Engineer: The target is an adenylate kinase from Actinomycetes, or possibly one domain of it: MMKRIAILGRGGAGKSTLASYLATRYKLPVFELDQYFWDEDLTPTPVDQWNIIHQQIISEPEWIIDGDLGVYDTKLLERLKAADTVILLDFSARVCSMRALRRSPENLEFWKWILRYRRDSLPRIMAACAHPEVQAHIYRFCAPAELDNFLENLR

The starting design is a 69-residue minibinder: DIEVLLDFFEQFVRIAQADPPDEDTIDLIAYVERRLERLLRRNPGRSSPRSLRRFRRLKRIFLAIVAAQ

Here is the predicted structure of the unmutated complex.
């Protein structure tokens, strides 16, 4: 049923956990964008290289793309055009921050991203989801319980 | 840990000070502030006078940010 799934959300939302769950359930390959976009020094991949890598990933017939590159996400619209399903984990800064605190210490830039997500990233995501060429089913979950209910009802 | 929460409170307050926060961010910072207040009240011997002054200063800054909204 779902074959090309884009998972979006700020840090701490639980994107990787969801990606792993769906990958196992539907036998889909997972592409975690941060592993392709950032080198070991946390330097962005050059734009021309990123365009090629991104196009190669979305050209696959089946995928889960786990990732939200925030202000660096120059290929968001192209990714959503290729998706049949978009899942946006739009949990509050409070939920995401408390989850991130339990996992590991994070730097100042991570916390800036979490706190500014609804002003900097969310409008761009919502606009991309509304684009006429995006025909994916759009699921936006504002609380973990909503996601849990969705997952319980999957076949 | 009170000192860990104080570090987070300071980081969040400084981010909100530099760039006006939305309601989502205010809710987070208020939650952390209330957690710290409760911990300090219930554990009066667990914090230094320096940590108490730090908390009160950051709380004052946060309240001023909220009032400006």
């Amino acid at each position: 049923m779902m074959k090309r799934i884009a998972i979006l959300g700020r840090g701490g939302a639980g994107k990787s956990t969801l990606a792993s769950y769906l990958a196992t359930r539907y036998k889909l390959p997972v592409f975690e964008l941060d592993q392709y976009f950032w080198d070991e020094d946390l330097t962005p991949t050059p734009v021309d290289q990123w365009n090629i890598i991104h196009q190669q990933i979305i050209s696959e017939p089946e995928w889960i793309i786990d990732g939200d590159l925030g202000v660096y996400d120059t290929k968001l619209l192209e990714r959503l055009k290729a998706a049949d399903t978009v899942i946006l984990l739009d949990f509050s800064a409070r939920v995401c921050s408390m989850r991130a605190l339990r996992r590991s210490p994070e730097n100042l830039e991570f916390w800036k991203w979490i706190l500014r997500y609804r002003r900097d990233s969310l409008p761009r995501i919502m606009a991309a989801c509304a684009h006429p060429e995006v025909q994916a089913h759009i699921y936006r979950f504002c609380a973990p319980a909503e996601l849990d209910n969705f997952l319980e009802n999957l076949r | 840990d009170i000192e860990v929460l104080l570090d987070f409170f300071e980081q969040f307050v400084r981010i909100a000070q530099a760039d006006p926060p939305d309601e989502d961010t205010i809710d987070l910072i208020a939650y952390v502030e209330r957690r710290l207040e409760r911990l300090l009240r219930r554990n009066p011997g667990r914090s230094s006078p320096r940590s108490l002054r730090r908390f009160r200063r950051l709380k004052r800054i946060f309240l001023a940010i909220v009032a400006a909204q």

How does it sit?

Analyst: Every structure and binding change here is a computed prediction, not a measurement. The binder lays its first two helices against a mostly helical patch. From helix 1, Phe8, Phe12 and Ile15 cover the target's Trp111 and nearby leucines, and in the following loop Asp19 pairs with the target's Arg116 and Arg119. From helix 2, Asp24 pairs with Arg10 and Arg118, Thr25 and Leu28 meet Leu115, and Tyr31 lies against Arg94 and Met98. The binder's Arg34 sits near the like-charged Arg94.

Engineer: The binder's Asp27, in helix 2, only grazes the target's Arg94. Is predicted binding impaired by D27E?

Analyst: No, it's preserved. The longer glutamate forms a salt bridge with Arg94, but that brings no clear gain, so the parent, the best design so far, stays the same.

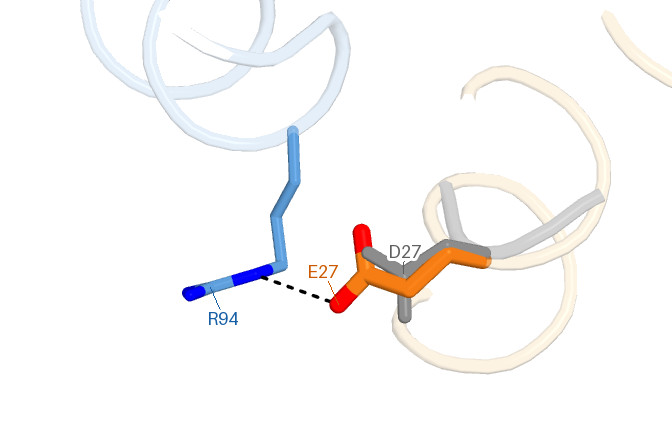
D27E beside the target's Arg94, with the old side chain gray, the new one orange and target residues blue. Dashes in these pictures mark polar contacts in a single prediction; some don't hold up in repeat predictions, and the text doesn't count them.

Engineer: Pro20, in the binder's loop, has no lasting contact with the target. Does the model favour P20E or disfavour it?

Analyst: Neither, it seems. The glutamate finds no steady partner either, which probably explains the indifference. Pro20 stays.

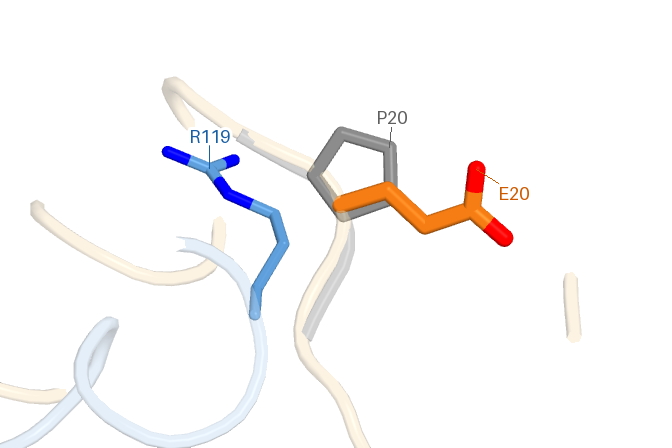
P20E, with the target's Arg119.

Engineer: Phe8, in helix 1, rests against the target's Leu101 and Trp111. Is the F8M variant predicted to be a stronger binder?

Analyst: No, it binds about as well in the model. Methionine keeps those contacts and reaches Met98, while the binder's Gln11 now touches Leu108 and Trp111, hydrogen-bonding to the latter. A flexible nonpolar chain can apparently stand in for the ring, but the change isn't kept.

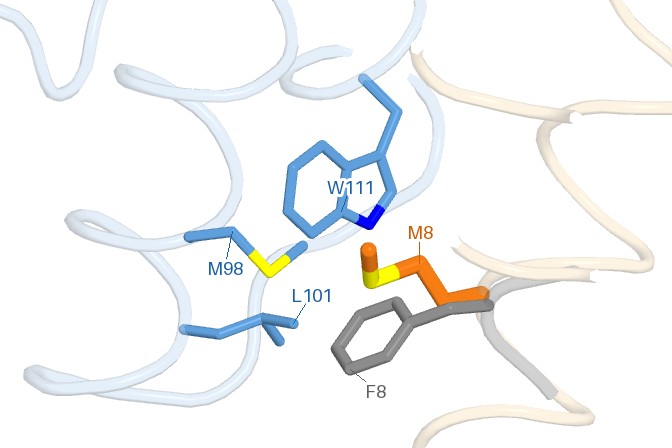
F8M among the target's Met98, Leu101 and Trp111.

Engineer: Neither Val4 nor Ala18, both in helix 1, holds a contact with the target. Is V4P+A18E expected to bind better than the parent?

Analyst: Yes, it's the better binder by prediction, and becomes the parent. Pro4 makes no steady contact, while Glu18 forms salt bridges with the target's Lys112 and Arg116. Matching those positive charges is the likely benefit, though neither change is tried alone.

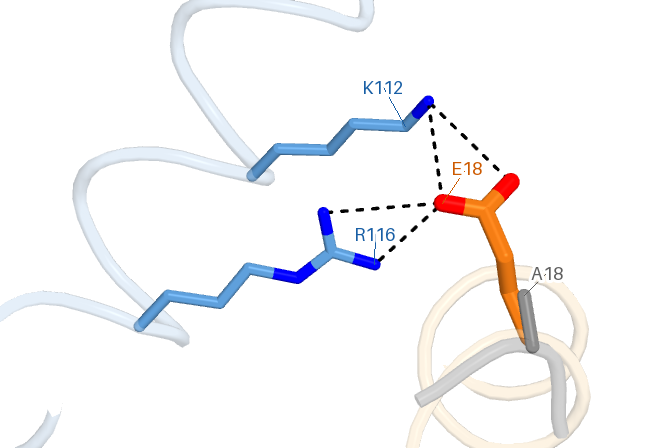
A18E, with the target's Lys112 and Arg116.

Engineer: Leu28, in helix 2, nestles against the target's Ala93, Arg94, Ser97 and Leu115. Should I worry about L28K?

Analyst: Yes, binding is predicted to worsen sharply, and the model can't place the binder reliably. Lysine would probably bury a positive charge in a snug spot on an already positive surface.

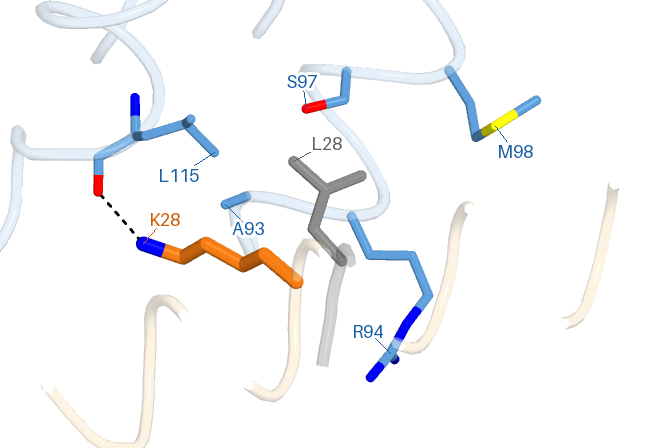
L28K amid the target's Ala93, Arg94, Ser97, Met98 and Leu115.

Engineer: The binder's Ile15 contacts Leu108, Trp111, Lys112 and Leu115, and its Asp19 pairs with Arg116 and Arg119. Does I15A+D19P impair modelled binding?

Analyst: Yes, severely, and no dependable pose emerges. Alanine would give up nonpolar packing, while proline would remove a charge and constrain the loop. Either or both could be responsible.

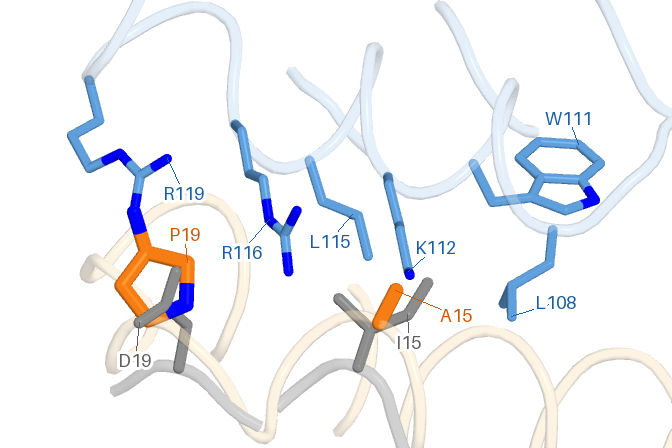
I15A+D19P, with the target's Leu108, Trp111, Lys112, Leu115, Arg116 and Arg119.

Engineer: Next is F8W+D24I. Phe8 lies against the target's Leu101 and Trp111. Asp24 pairs with Arg10 and Arg118, touches Ser92 and Ala93, and hydrogen-bonds to the Ala93 backbone. Does the prediction favour this variant or disfavour it?

Analyst: It strongly disfavours it, leaving the placement uncertain. Isoleucine can't supply aspartate's polar bonds, and tryptophan may be too bulky, but their effects can't be separated.

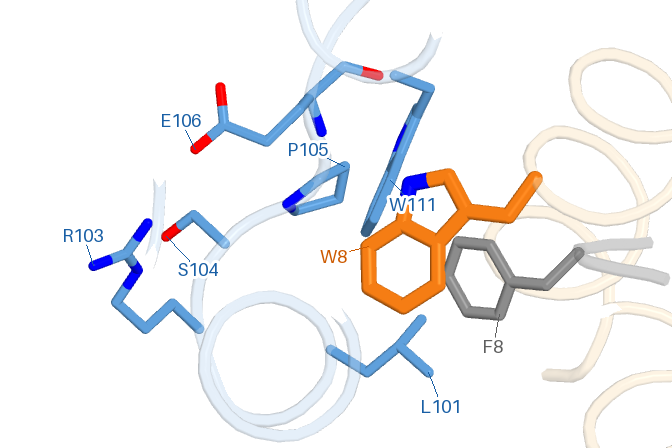
F8W, with the target's Leu101, Trp111 and the stretch from Arg103 to Glu106.

Engineer: Back to the binder's Leu28, set against Ala93, Arg94, Ser97 and Leu115. Does L28Y give a stronger binder in the model?

Analyst: No, a much weaker one, with no trustworthy pose. Taken with lysine, that suggests the site suits a compact nonpolar side chain over a longer one with a polar tip.

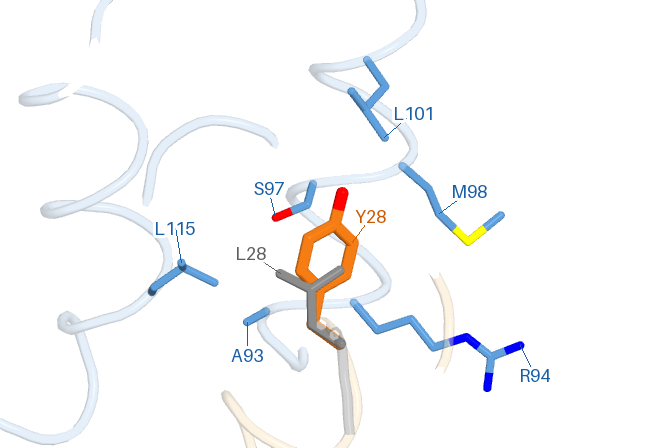
L28Y amid the target's Ala93, Arg94, Ser97, Met98, Leu101 and Leu115.

Engineer: Asp24 bridges the target's Arg10 and Arg118, and Tyr31 leans on Arg94 and Met98. Is D24Q+Y31Q predicted to outdo the parent?

Analyst: No, it's a far poorer binder by prediction, and its position is unresolved. Glutamine can hydrogen-bond, but it lacks aspartate's charge and tyrosine's broad ring. Either loss might matter.

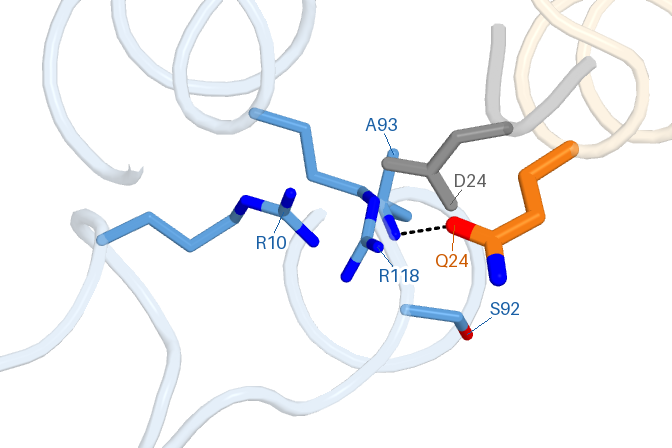
D24Q, with the target's Arg10, Ser92, Ala93 and Arg118.

Engineer: Phe12, in helix 1, sits against the target's Trp111 and Leu115. Might F12Y wreck binding?

Analyst: Yes, it's predicted to weaken greatly. Tyrosine keeps those contacts and adds packing and a hydrogen bond with Ser97, and the binder's Gln11 hydrogen-bonds to Trp111. Those contacts don't explain the drop. Perhaps the hydroxyl crowds the site or is costly to bury.

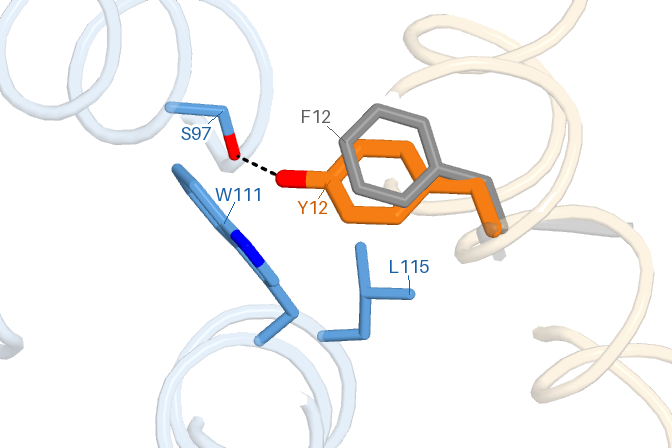
F12Y beside the target's Ser97, Trp111 and Leu115.

Engineer: With Phe12 still against Trp111 and Leu115 in the parent, is predicted binding impaired by F12E?

Analyst: Yes, heavily, and the model settles on no convincing arrangement. Although the target is rich in arginine, these particular neighbours are nonpolar, so a carboxylate would probably shed water without finding a partner.

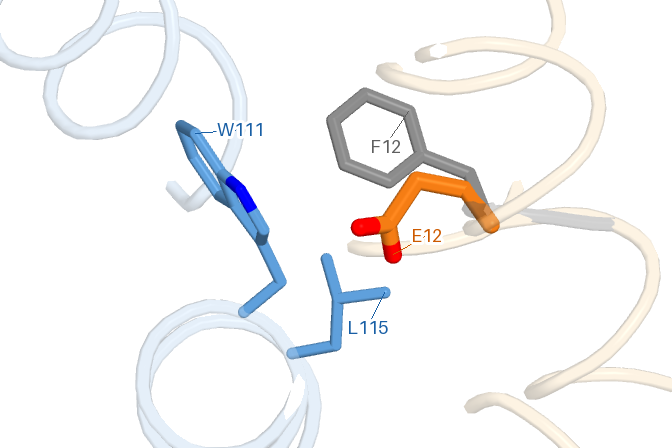
F12E laid onto the earlier design's pose, with the target's Trp111 and Leu115.

Engineer: Thr25, in helix 2, touches the target's Leu115 and hydrogen-bonds to its backbone. Does T25V help or hinder modelled binding?

Analyst: It helps, and this variant becomes the parent. Valine loses the hydrogen bond but keeps the packing. It has nearly threonine's shape, with a methyl replacing the hydroxyl, so a fully nonpolar surface probably suits Leu115 better.

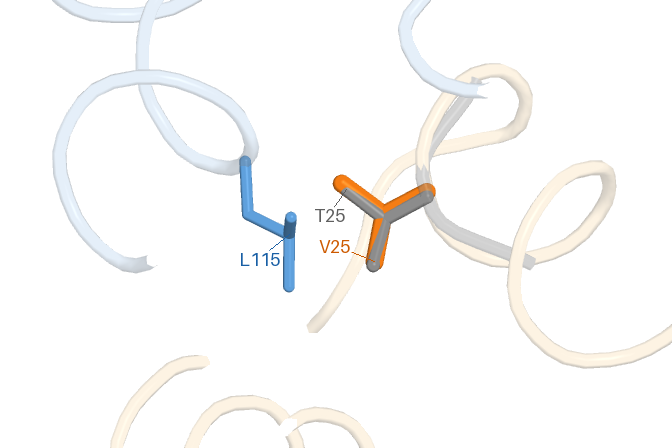
T25V beside the target's Leu115.

Engineer: And F12A, replacing the ring that meets the target's Trp111 and Leu115? Is that expected to be a stronger binder?

Analyst: Yes, stronger by prediction, and it's the new parent. Alanine only brushes Leu115, so its own contacts don't account for the gain. A small nonpolar residue may let the surrounding side chains settle better, without the polar group that tyrosine and glutamate bring.

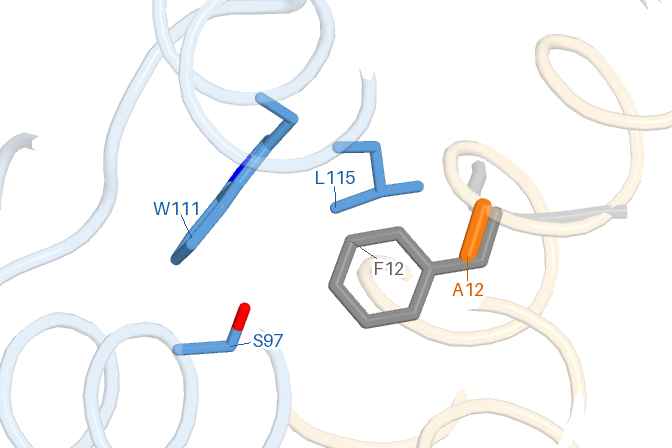
F12A, with the target's Ser97, Trp111 and Leu115.

Engineer: Ile61, in helix 3, makes no regular contact with the target. Is I61R a better predicted binder than the parent?

Analyst: No, the model puts them on par. Arginine doesn't engage the target either, presumably because it's too far away. Ile61 stays.

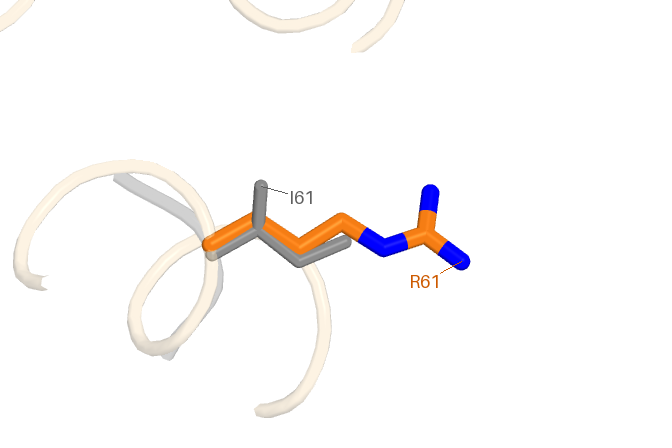
I61R, with no target residue near enough to draw.

Engineer: In the current parent, Phe8 contacts the target's Ser97, Met98, Leu101 and Trp111, and Asp27 forms a salt bridge with Arg94. Is F8K+D27T cause for concern?

Analyst: Yes, predicted binding falls steeply, with no reliable pose. Lysine would bring charge into a largely nonpolar patch, and threonine would forfeit the salt bridge. Neither can be singled out.

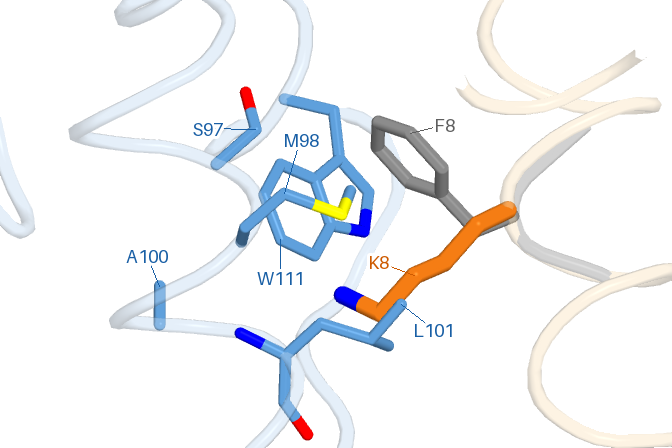
F8K laid onto the earlier design's pose, with the target's Ser97, Met98, Ala100, Leu101 and Trp111.

Engineer: The binder's Glu18 pairs with Lys112 and Arg116, and its Asp24 with Arg10 and Arg118. Does E18W+D24Y impair binding in the model?

Analyst: Yes, by a wide margin, and the binder's placement becomes uncertain. Bulky neutral rings replace acids facing positive residues, probably sacrificing the salt bridges. Every variant that replaces Asp24 fares badly, but each also carries another change.

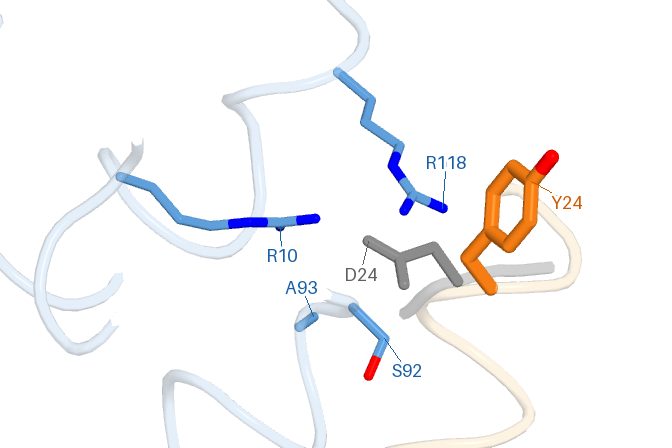
D24Y laid onto the earlier design's pose, with the target's Arg10, Ser92, Ala93 and Arg118.

Engineer: Which design comes out best overall?

Analyst: The one carrying V4P+F12A+A18E+T25V. It's predicted to bind far better than the start, with a confidently modelled interface: DIEPLLDFFEQAVRIAQEDPPDEDVIDLIAYVERRLERLLRRNPGRSSPRSLRRFRRLKRIFLAIVAAQ

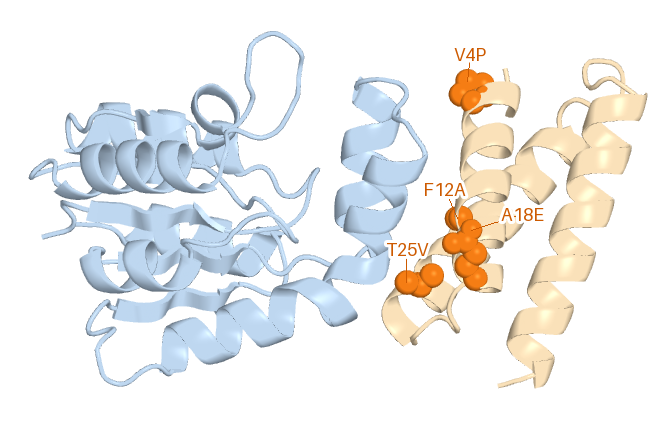
The final complex, with the target pale blue, the binder pale orange and side chains that differ from the start as orange spheres.

Engineer: So what does this target want from a binder?

Analyst: The predictions favour a nonpolar centre bordered by acids. On the binder, Phe8 and Ile15 cover the target's Trp111 and neighbouring leucines, with methionine tolerated at position 8. Val25 and Leu28 meet Leu115, and Tyr31 lies on Arg94 and Met98. Position 12 does best with alanine, position 25 prefers valine to threonine, and position 28 prefers leucine to lysine or tyrosine.

Around that centre, the predictions favour keeping Glu18 opposite Lys112 and Arg116, Asp19 opposite Arg116 and Arg119, Asp24 opposite Arg10 and Arg118, and aspartate or glutamate at 27 opposite Arg94. The evidence for keeping Ile15, Tyr31 and these acids rests on contacts and paired changes, so their individual worth is uncertain. The binder's Arg34 and Arg35 remain near the target's Arg94 and Arg102, possible repulsions that no variant addresses. The changes at 20 and 61 make little difference.

What the predictions warn against is placing charges or large polar-tipped rings in the centre, stripping acids from its border, and assuming that an extra hydrogen bond or salt bridge must be an improvement.